Nanobody variants against a Pseudomonadaceae lipoprotein

The target is a lipoprotein from Pseudomonadaceae, or possibly one domain of it: MDGNNKFFWYALLAGTVALSGCTSLLQGQQYLFPRPDEPSATVRLAYEHGTTLDAMTFNESGCYAGFTPLPNTDGLIEAPVAVGKELVLTYRRVLADSVCQIPFSFTPQEGATYILKSGFWSESRTGILPIFTRDQHYCGLGVIKKIGTQESVEPVQQLHIKTGFACLRFVRQEQ

The starting nanobody, numbered sequentially along its chain, is: DVQLQASGGGSVQAGGSLRLSCVASQNIVSIFVMGWYRQVPGSQRERVALIVGGSTIYAGSVEGRFTISRDNAKNSIYLQMNNLKPEDSAVYYCRAIDNGSYWGQGTQVTVSS

All structures and effects on binding described here are computed predictions, not laboratory measurements.

The first variant has glutamate in place of Asp98 in CDR3. The starting design has no reliable placement on the target, so Asp98 has no known partners. The variant ranks about the same and is just as uncertainly placed. Lengthening this acidic side chain makes no evident difference, and the starting design remains the parent.

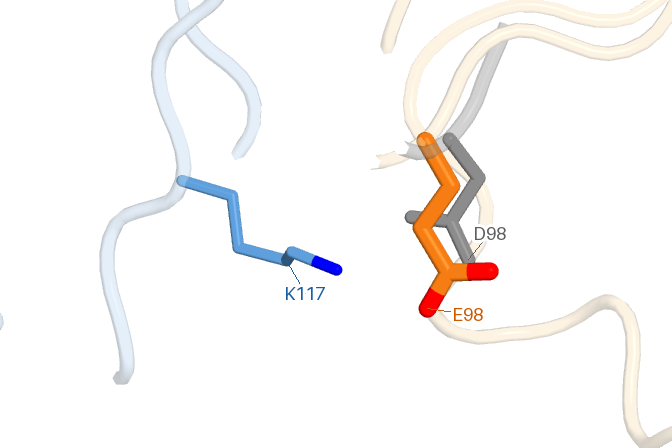
Glutamate in place of Asp98 with target Lys117; close-ups show the old side chain gray, the new one orange and target residues blue. Dashes in these pictures mark polar contacts in a single prediction; only those that persist from model to model count as bonds in the text.

Two substitutions come together: glutamine in place of Ser30 in CDR1 and alanine in place of Gly54 in CDR2, neither with contacts that can be assigned in the parent. The pair is predicted to boost binding greatly, and this variant becomes the parent. Gln30 hydrogen-bonds to the target's Glu151 and makes a backbone hydrogen bond with its Lys117, while Ala54 rests against target Pro155. Longer polar reach and an added methyl group could both help, but their shares cannot be separated.

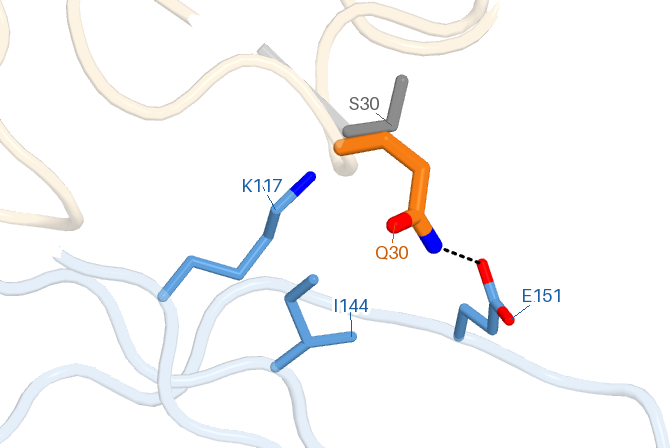
Glutamine in place of Ser30, with target Lys117, Ile144 and Glu151.

In CDR3, aspartate goes in place of Arg95, which hydrogen-bonds to the backbone of the target's Ser122. This is computed to be highly unfavorable, and the nanobody no longer has a dependable position. Aspartate cannot donate that bond, and its negative charge may be unwelcome near target Glu123.

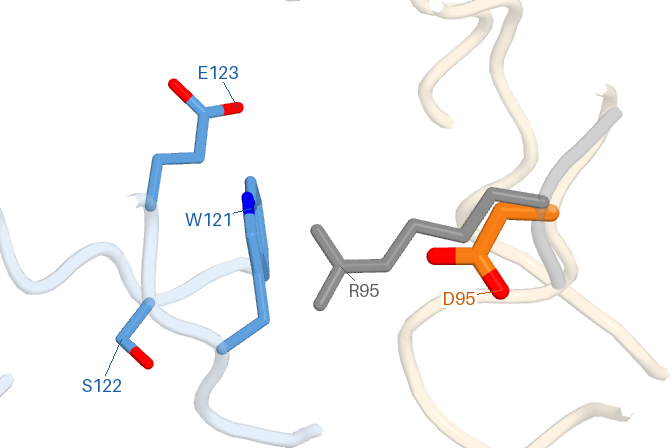
Aspartate in place of Arg95, overlaid on the parent's pose, with target Trp121, Ser122 and Glu123.

Another variant puts proline in place of Arg95, again exchanging the side chain that reaches target Ser122. It ranks far worse, with no trustworthy complex. Proline brings no negative charge, so losing arginine's reach and hydrogen bonding may be the shared problem, although the ring could also distort the nanobody's backbone.

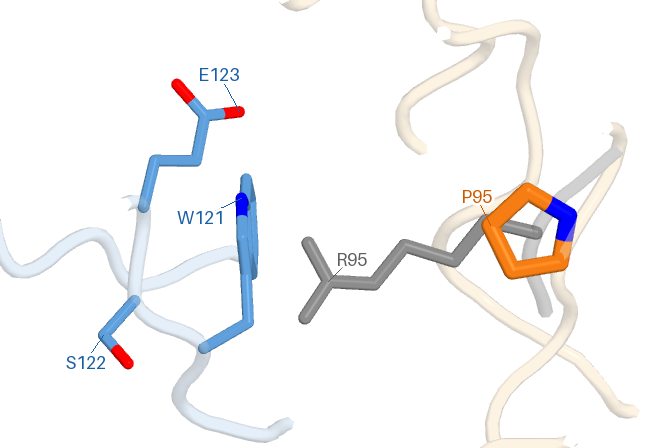
Proline in place of Arg95, overlaid on the parent's pose, with target Trp121, Ser122 and Glu123.

Arginine in place of Asn27 in CDR1 is combined with threonine in place of Ala54. In the parent, Asn27 grazes the target's Glu151 and Ala54 lies against its Pro155. The variant is expected to be a weaker binder and is set aside. Arg27 forms a salt bridge with Glu151, and Thr54 touches target Val153 as well as Pro155, but the nanobody's Val29 loses contact with target Ile144. That hydrophobic loss may outweigh the gains; neither substitution can be blamed alone.

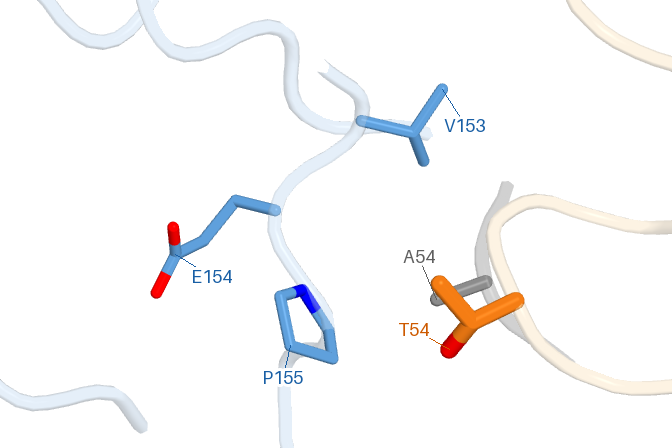
Threonine in place of Ala54, with target Val153, Glu154 and Pro155.

The next variant has glutamine in place of Phe32 in CDR1 and tryptophan in place of Gly53 in CDR2. Phe32 covers the target's Ser118, Gly119, Trp121, Gly140 and Leu141, while Gly53 skims its Leu141, Gly142 and Val153. Together they are predicted to diminish binding sharply, leaving the placement unresolved. Lost hydrophobic contact at 32, crowding at 53, or both could be responsible.

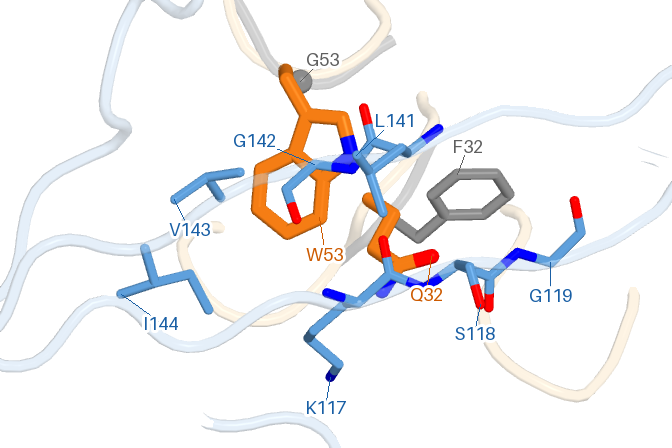
Glutamine in place of Phe32 and tryptophan in place of Gly53, overlaid on the parent's pose, with target Lys117 to Gly119 and Leu141 to Ile144.

Tyrosine in place of Phe32 adds just a hydroxyl to the ring lying across those target strands. The variant ranks far worse. Tyr32 touches the target's Lys117, Ser118 and Gly119, but no longer its Trp121, Gly140 or Leu141. The site seems to have little room for a longer, more polar side chain.

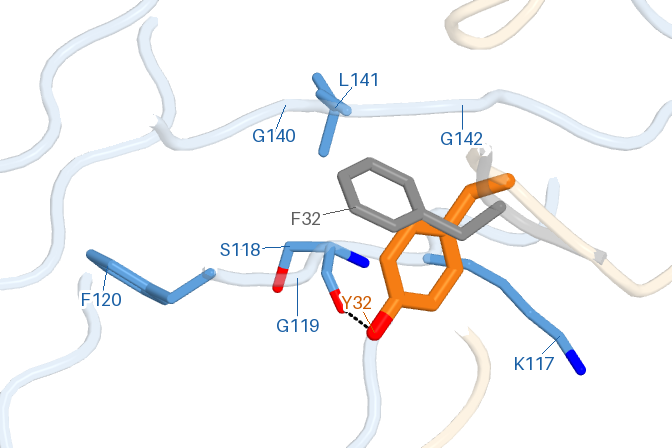
Tyrosine in place of Phe32, with target Lys117 to Phe120 and Gly140 to Gly142.

In CDR2, glycine goes in place of Val52, which lightly contacts the target's Trp121, Gly140 and Leu141. The change is computed to be very unfavorable, and no clear binding arrangement emerges. Despite its light contacts, valine may fill a nonpolar space or steady a loop that glycine leaves too flexible.

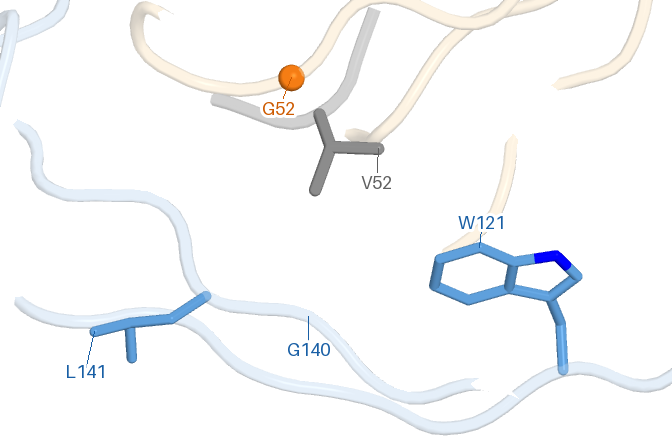
Glycine in place of Val52, overlaid on the parent's pose, with target Trp121, Gly140 and Leu141.

Leucine in place of Phe32 puts an aliphatic side chain where the ring meets target Trp121 and the nearby glycines. This variant is expected to be a much stronger binder and becomes the parent. Leu32 keeps the target's Ser118, Gly119, Gly140 and Leu141 but gives up Trp121, which the nanobody's Val52 now contacts more fully. A smaller nonpolar residue probably lets the surfaces settle together.

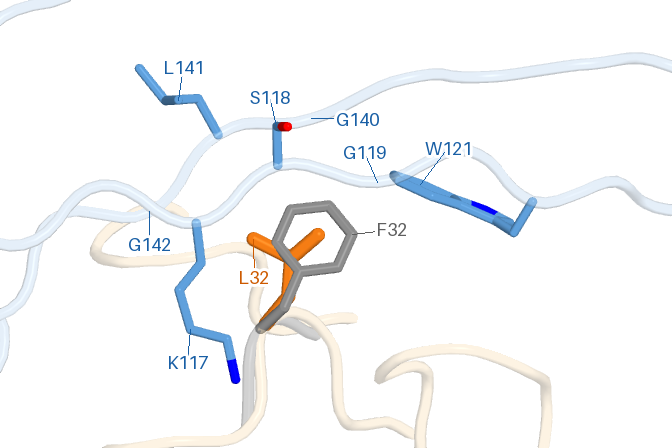
Leucine in place of Phe32, with target Lys117 to Gly119, Trp121 and Gly140 to Gly142.

Proline then goes in place of Leu32, the side chain touching target Ser118, Gly119, Gly140 and Leu141. It ranks better and is carried forward as the parent. Pro32 sits against the target's Lys117 and Ser118. The nanobody's Arg95 gains contact with target Trp121, and its Ile97 with target Gly119, while Gln30 trades its backbone hydrogen bond with Lys117 for one involving the side chain. The nanobody's Val52 loses its close contact with Trp121, and its Asp98 loses a salt bridge to Lys117. The compact ring may stiffen CDR1 and allow a better overall fit.

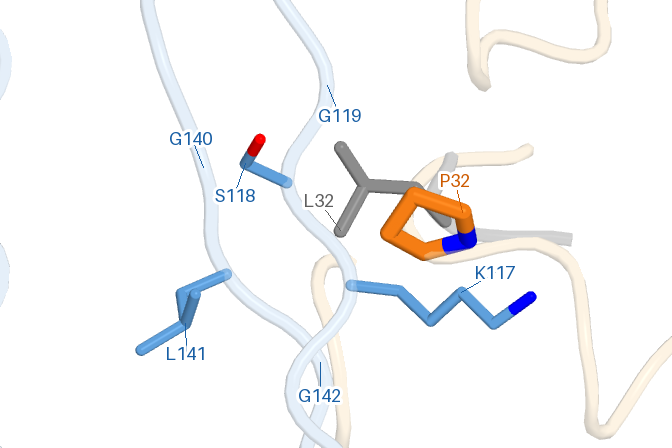
Proline in place of Leu32, with target Lys117 to Gly119 and Gly140 to Gly142.

Alanine in place of Gly53 adds a methyl group where the nanobody brushes the target's Leu141, Gly142 and Val153. It is predicted to diminish binding greatly. Ala53 makes the same faint contacts, so they do not explain the result. The loop may need a backbone shape that glycine adopts most easily.

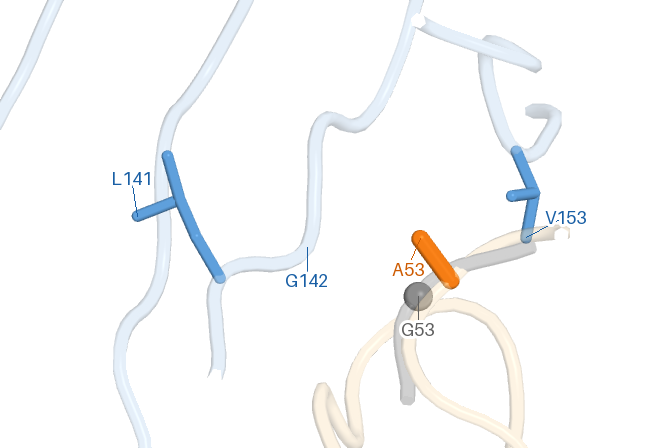
Alanine in place of Gly53, with target Leu141, Gly142 and Val153.

In CDR3, proline goes in place of Ile97, which lies against the target's Gly119 and Trp121. The variant ranks far worse. Pro97 keeps Trp121, and the nanobody's Asp98 takes over Gly119, but its Arg95 loses Trp121 and its framework Arg47 loses close contact with target Glu123. Proline probably reshapes the loop, with effects beyond its own position.

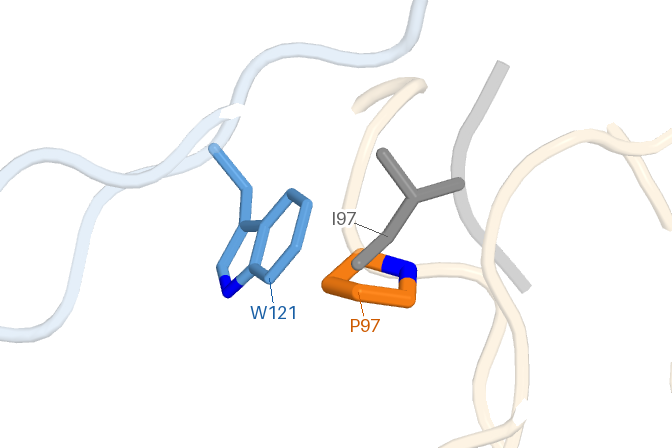
Proline in place of Ile97, with the parent overlaid on the variant's pose, beside target Trp121.

Threonine goes in place of Leu50, a CDR2 residue resting on the target's Trp121. A much weaker binder is expected. Thr50 makes no consistent contact with the target, although the nanobody's Val33 gains one with target Gly140. Threonine is probably too short and polar to cover the tryptophan ring as leucine does.

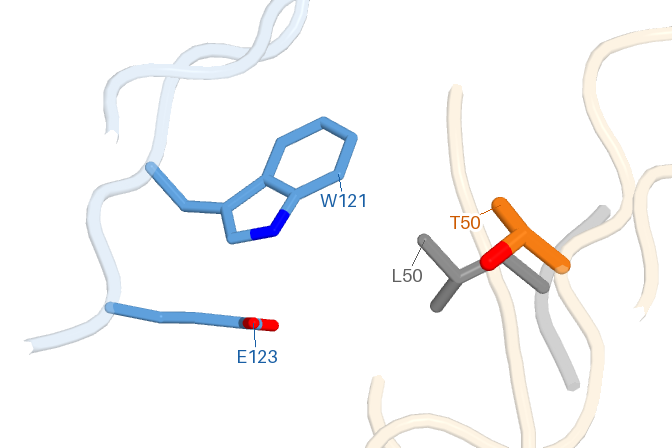
Threonine in place of Leu50, with target Trp121 and Glu123.

Aspartate in place of Gly53 brings a charge to the light contact with target Leu141, Gly142 and Val153. This is computed to be unfavorable, though less severely than alanine. Asp53 presses against Gly142 and hydrogen-bonds to the backbone of the target's Val143 and Val156, and the nanobody's Val33 gains target Gly140. Those bonds may partly repay the cost of losing glycine, but the parent stays ahead.

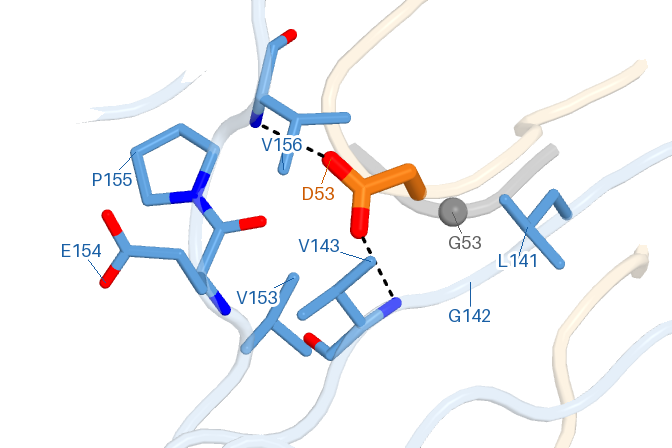
Aspartate in place of Gly53, with target Leu141 to Val143 and Val153 to Val156.

Glutamine in place of Pro32 is paired with tyrosine in place of Ser55 in CDR2. Pro32 contacts the target's Lys117 and Ser118, while Ser55 only just reaches its Gln175. The variant ranks far worse and cannot be placed reliably. Both variants containing Gln32 fare poorly, consistent with a nonpolar preference there, but each carries a second substitution that could be responsible.

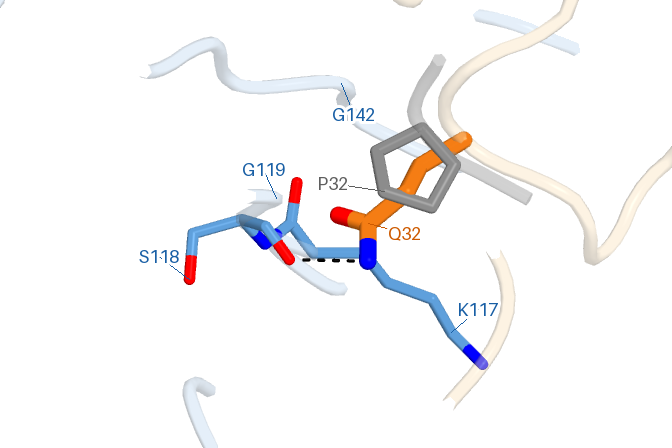
Glutamine in place of Pro32, with target Lys117, Ser118, Gly119 and Gly142.

Aspartate goes in place of Val52, which in this parent sits against the target's Gly140. Binding is predicted to diminish steeply, and the complex becomes uncertain. Burying a charge here is likely costly, and together with the glycine variant this suggests a need for a nonpolar side chain.

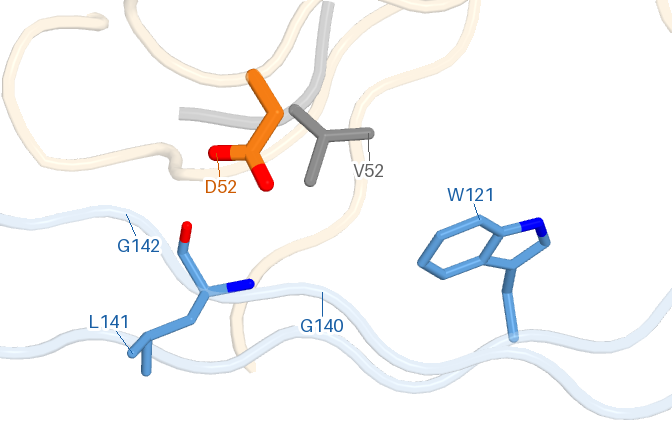
Aspartate in place of Val52, overlaid on the parent's pose, with target Trp121 and Gly140 to Gly142.

Tyrosine goes in place of Arg95, which now lies against the target's Trp121. The substitution is computed to be strongly unfavorable. Tyr95 only grazes Trp121, and the nanobody's Arg47 loses close contact with target Glu123, although its Gln30 regains the backbone hydrogen bond with target Lys117. Like aspartate and proline, tyrosine lacks the long, flexible, positively charged side chain that seems to suit this spot.

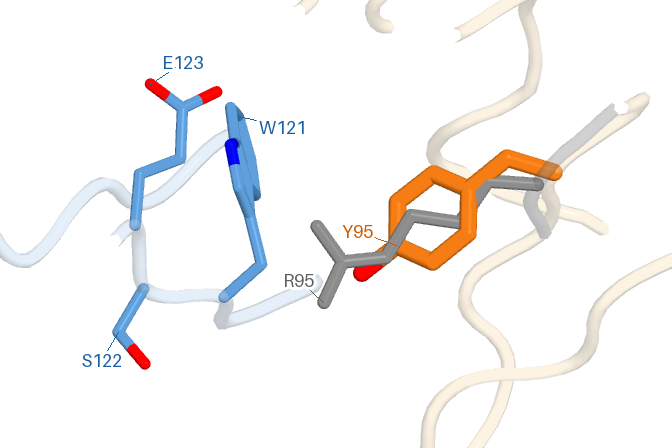
Tyrosine in place of Arg95, with target Trp121, Ser122 and Glu123.

The best design overall carries Gln30, Pro32 and Ala54. It ranks far better than the start and has a confidently predicted interface. Its sequence is: DVQLQASGGGSVQAGGSLRLSCVASQNIVQIPVMGWYRQVPGSQRERVALIVGASTIYAGSVEGRFTISRDNAKNSIYLQMNNLKPEDSAVYYCRAIDNGSYWGQGTQVTVSS

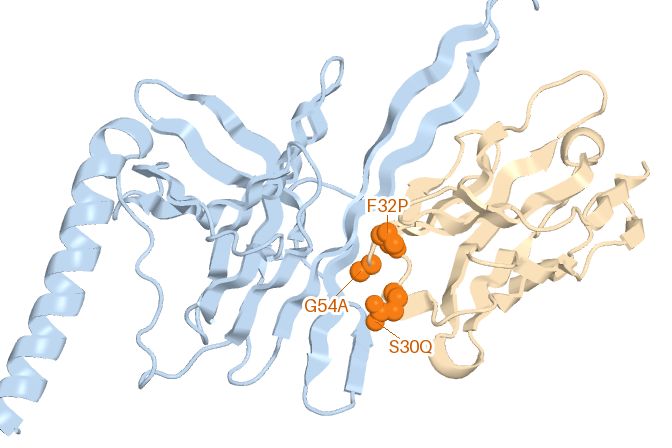
The final complex, with the target pale blue, the nanobody pale orange and side chains that differ from the start as orange spheres.

The predictions favor a binder that surrounds the target's Trp121 with Val33, Leu50, Arg95 and Ile97, keeping nonpolar bulk at 50 and 97 and arginine at 95. Polar groups flank this patch: the nanobody's Gln30 hydrogen-bonds to target Lys117 and Glu151, while its framework Tyr37 and Arg47 meet target Glu123 with a hydrogen bond and a salt bridge. The nanobody's Val29 covers target Ile144, Glu151 and Ser152, and its Ala54 meets target Pro155, though the separate value of these contacts, like those of Gln30, Val33, Tyr37 and Arg47, is untested.

Along the glycine-containing target strands, the predictions favor compact residues on the nanobody: proline, or next best leucine, at 32, valine at 52 and glycine at 53. They disfavor aromatic rings at 32, shorter polar residues at 50, glycine or a negative charge at 52, added side chains at 53, and proline at 95 or 97. A new salt bridge or hydrogen bond does not by itself ensure better predicted binding.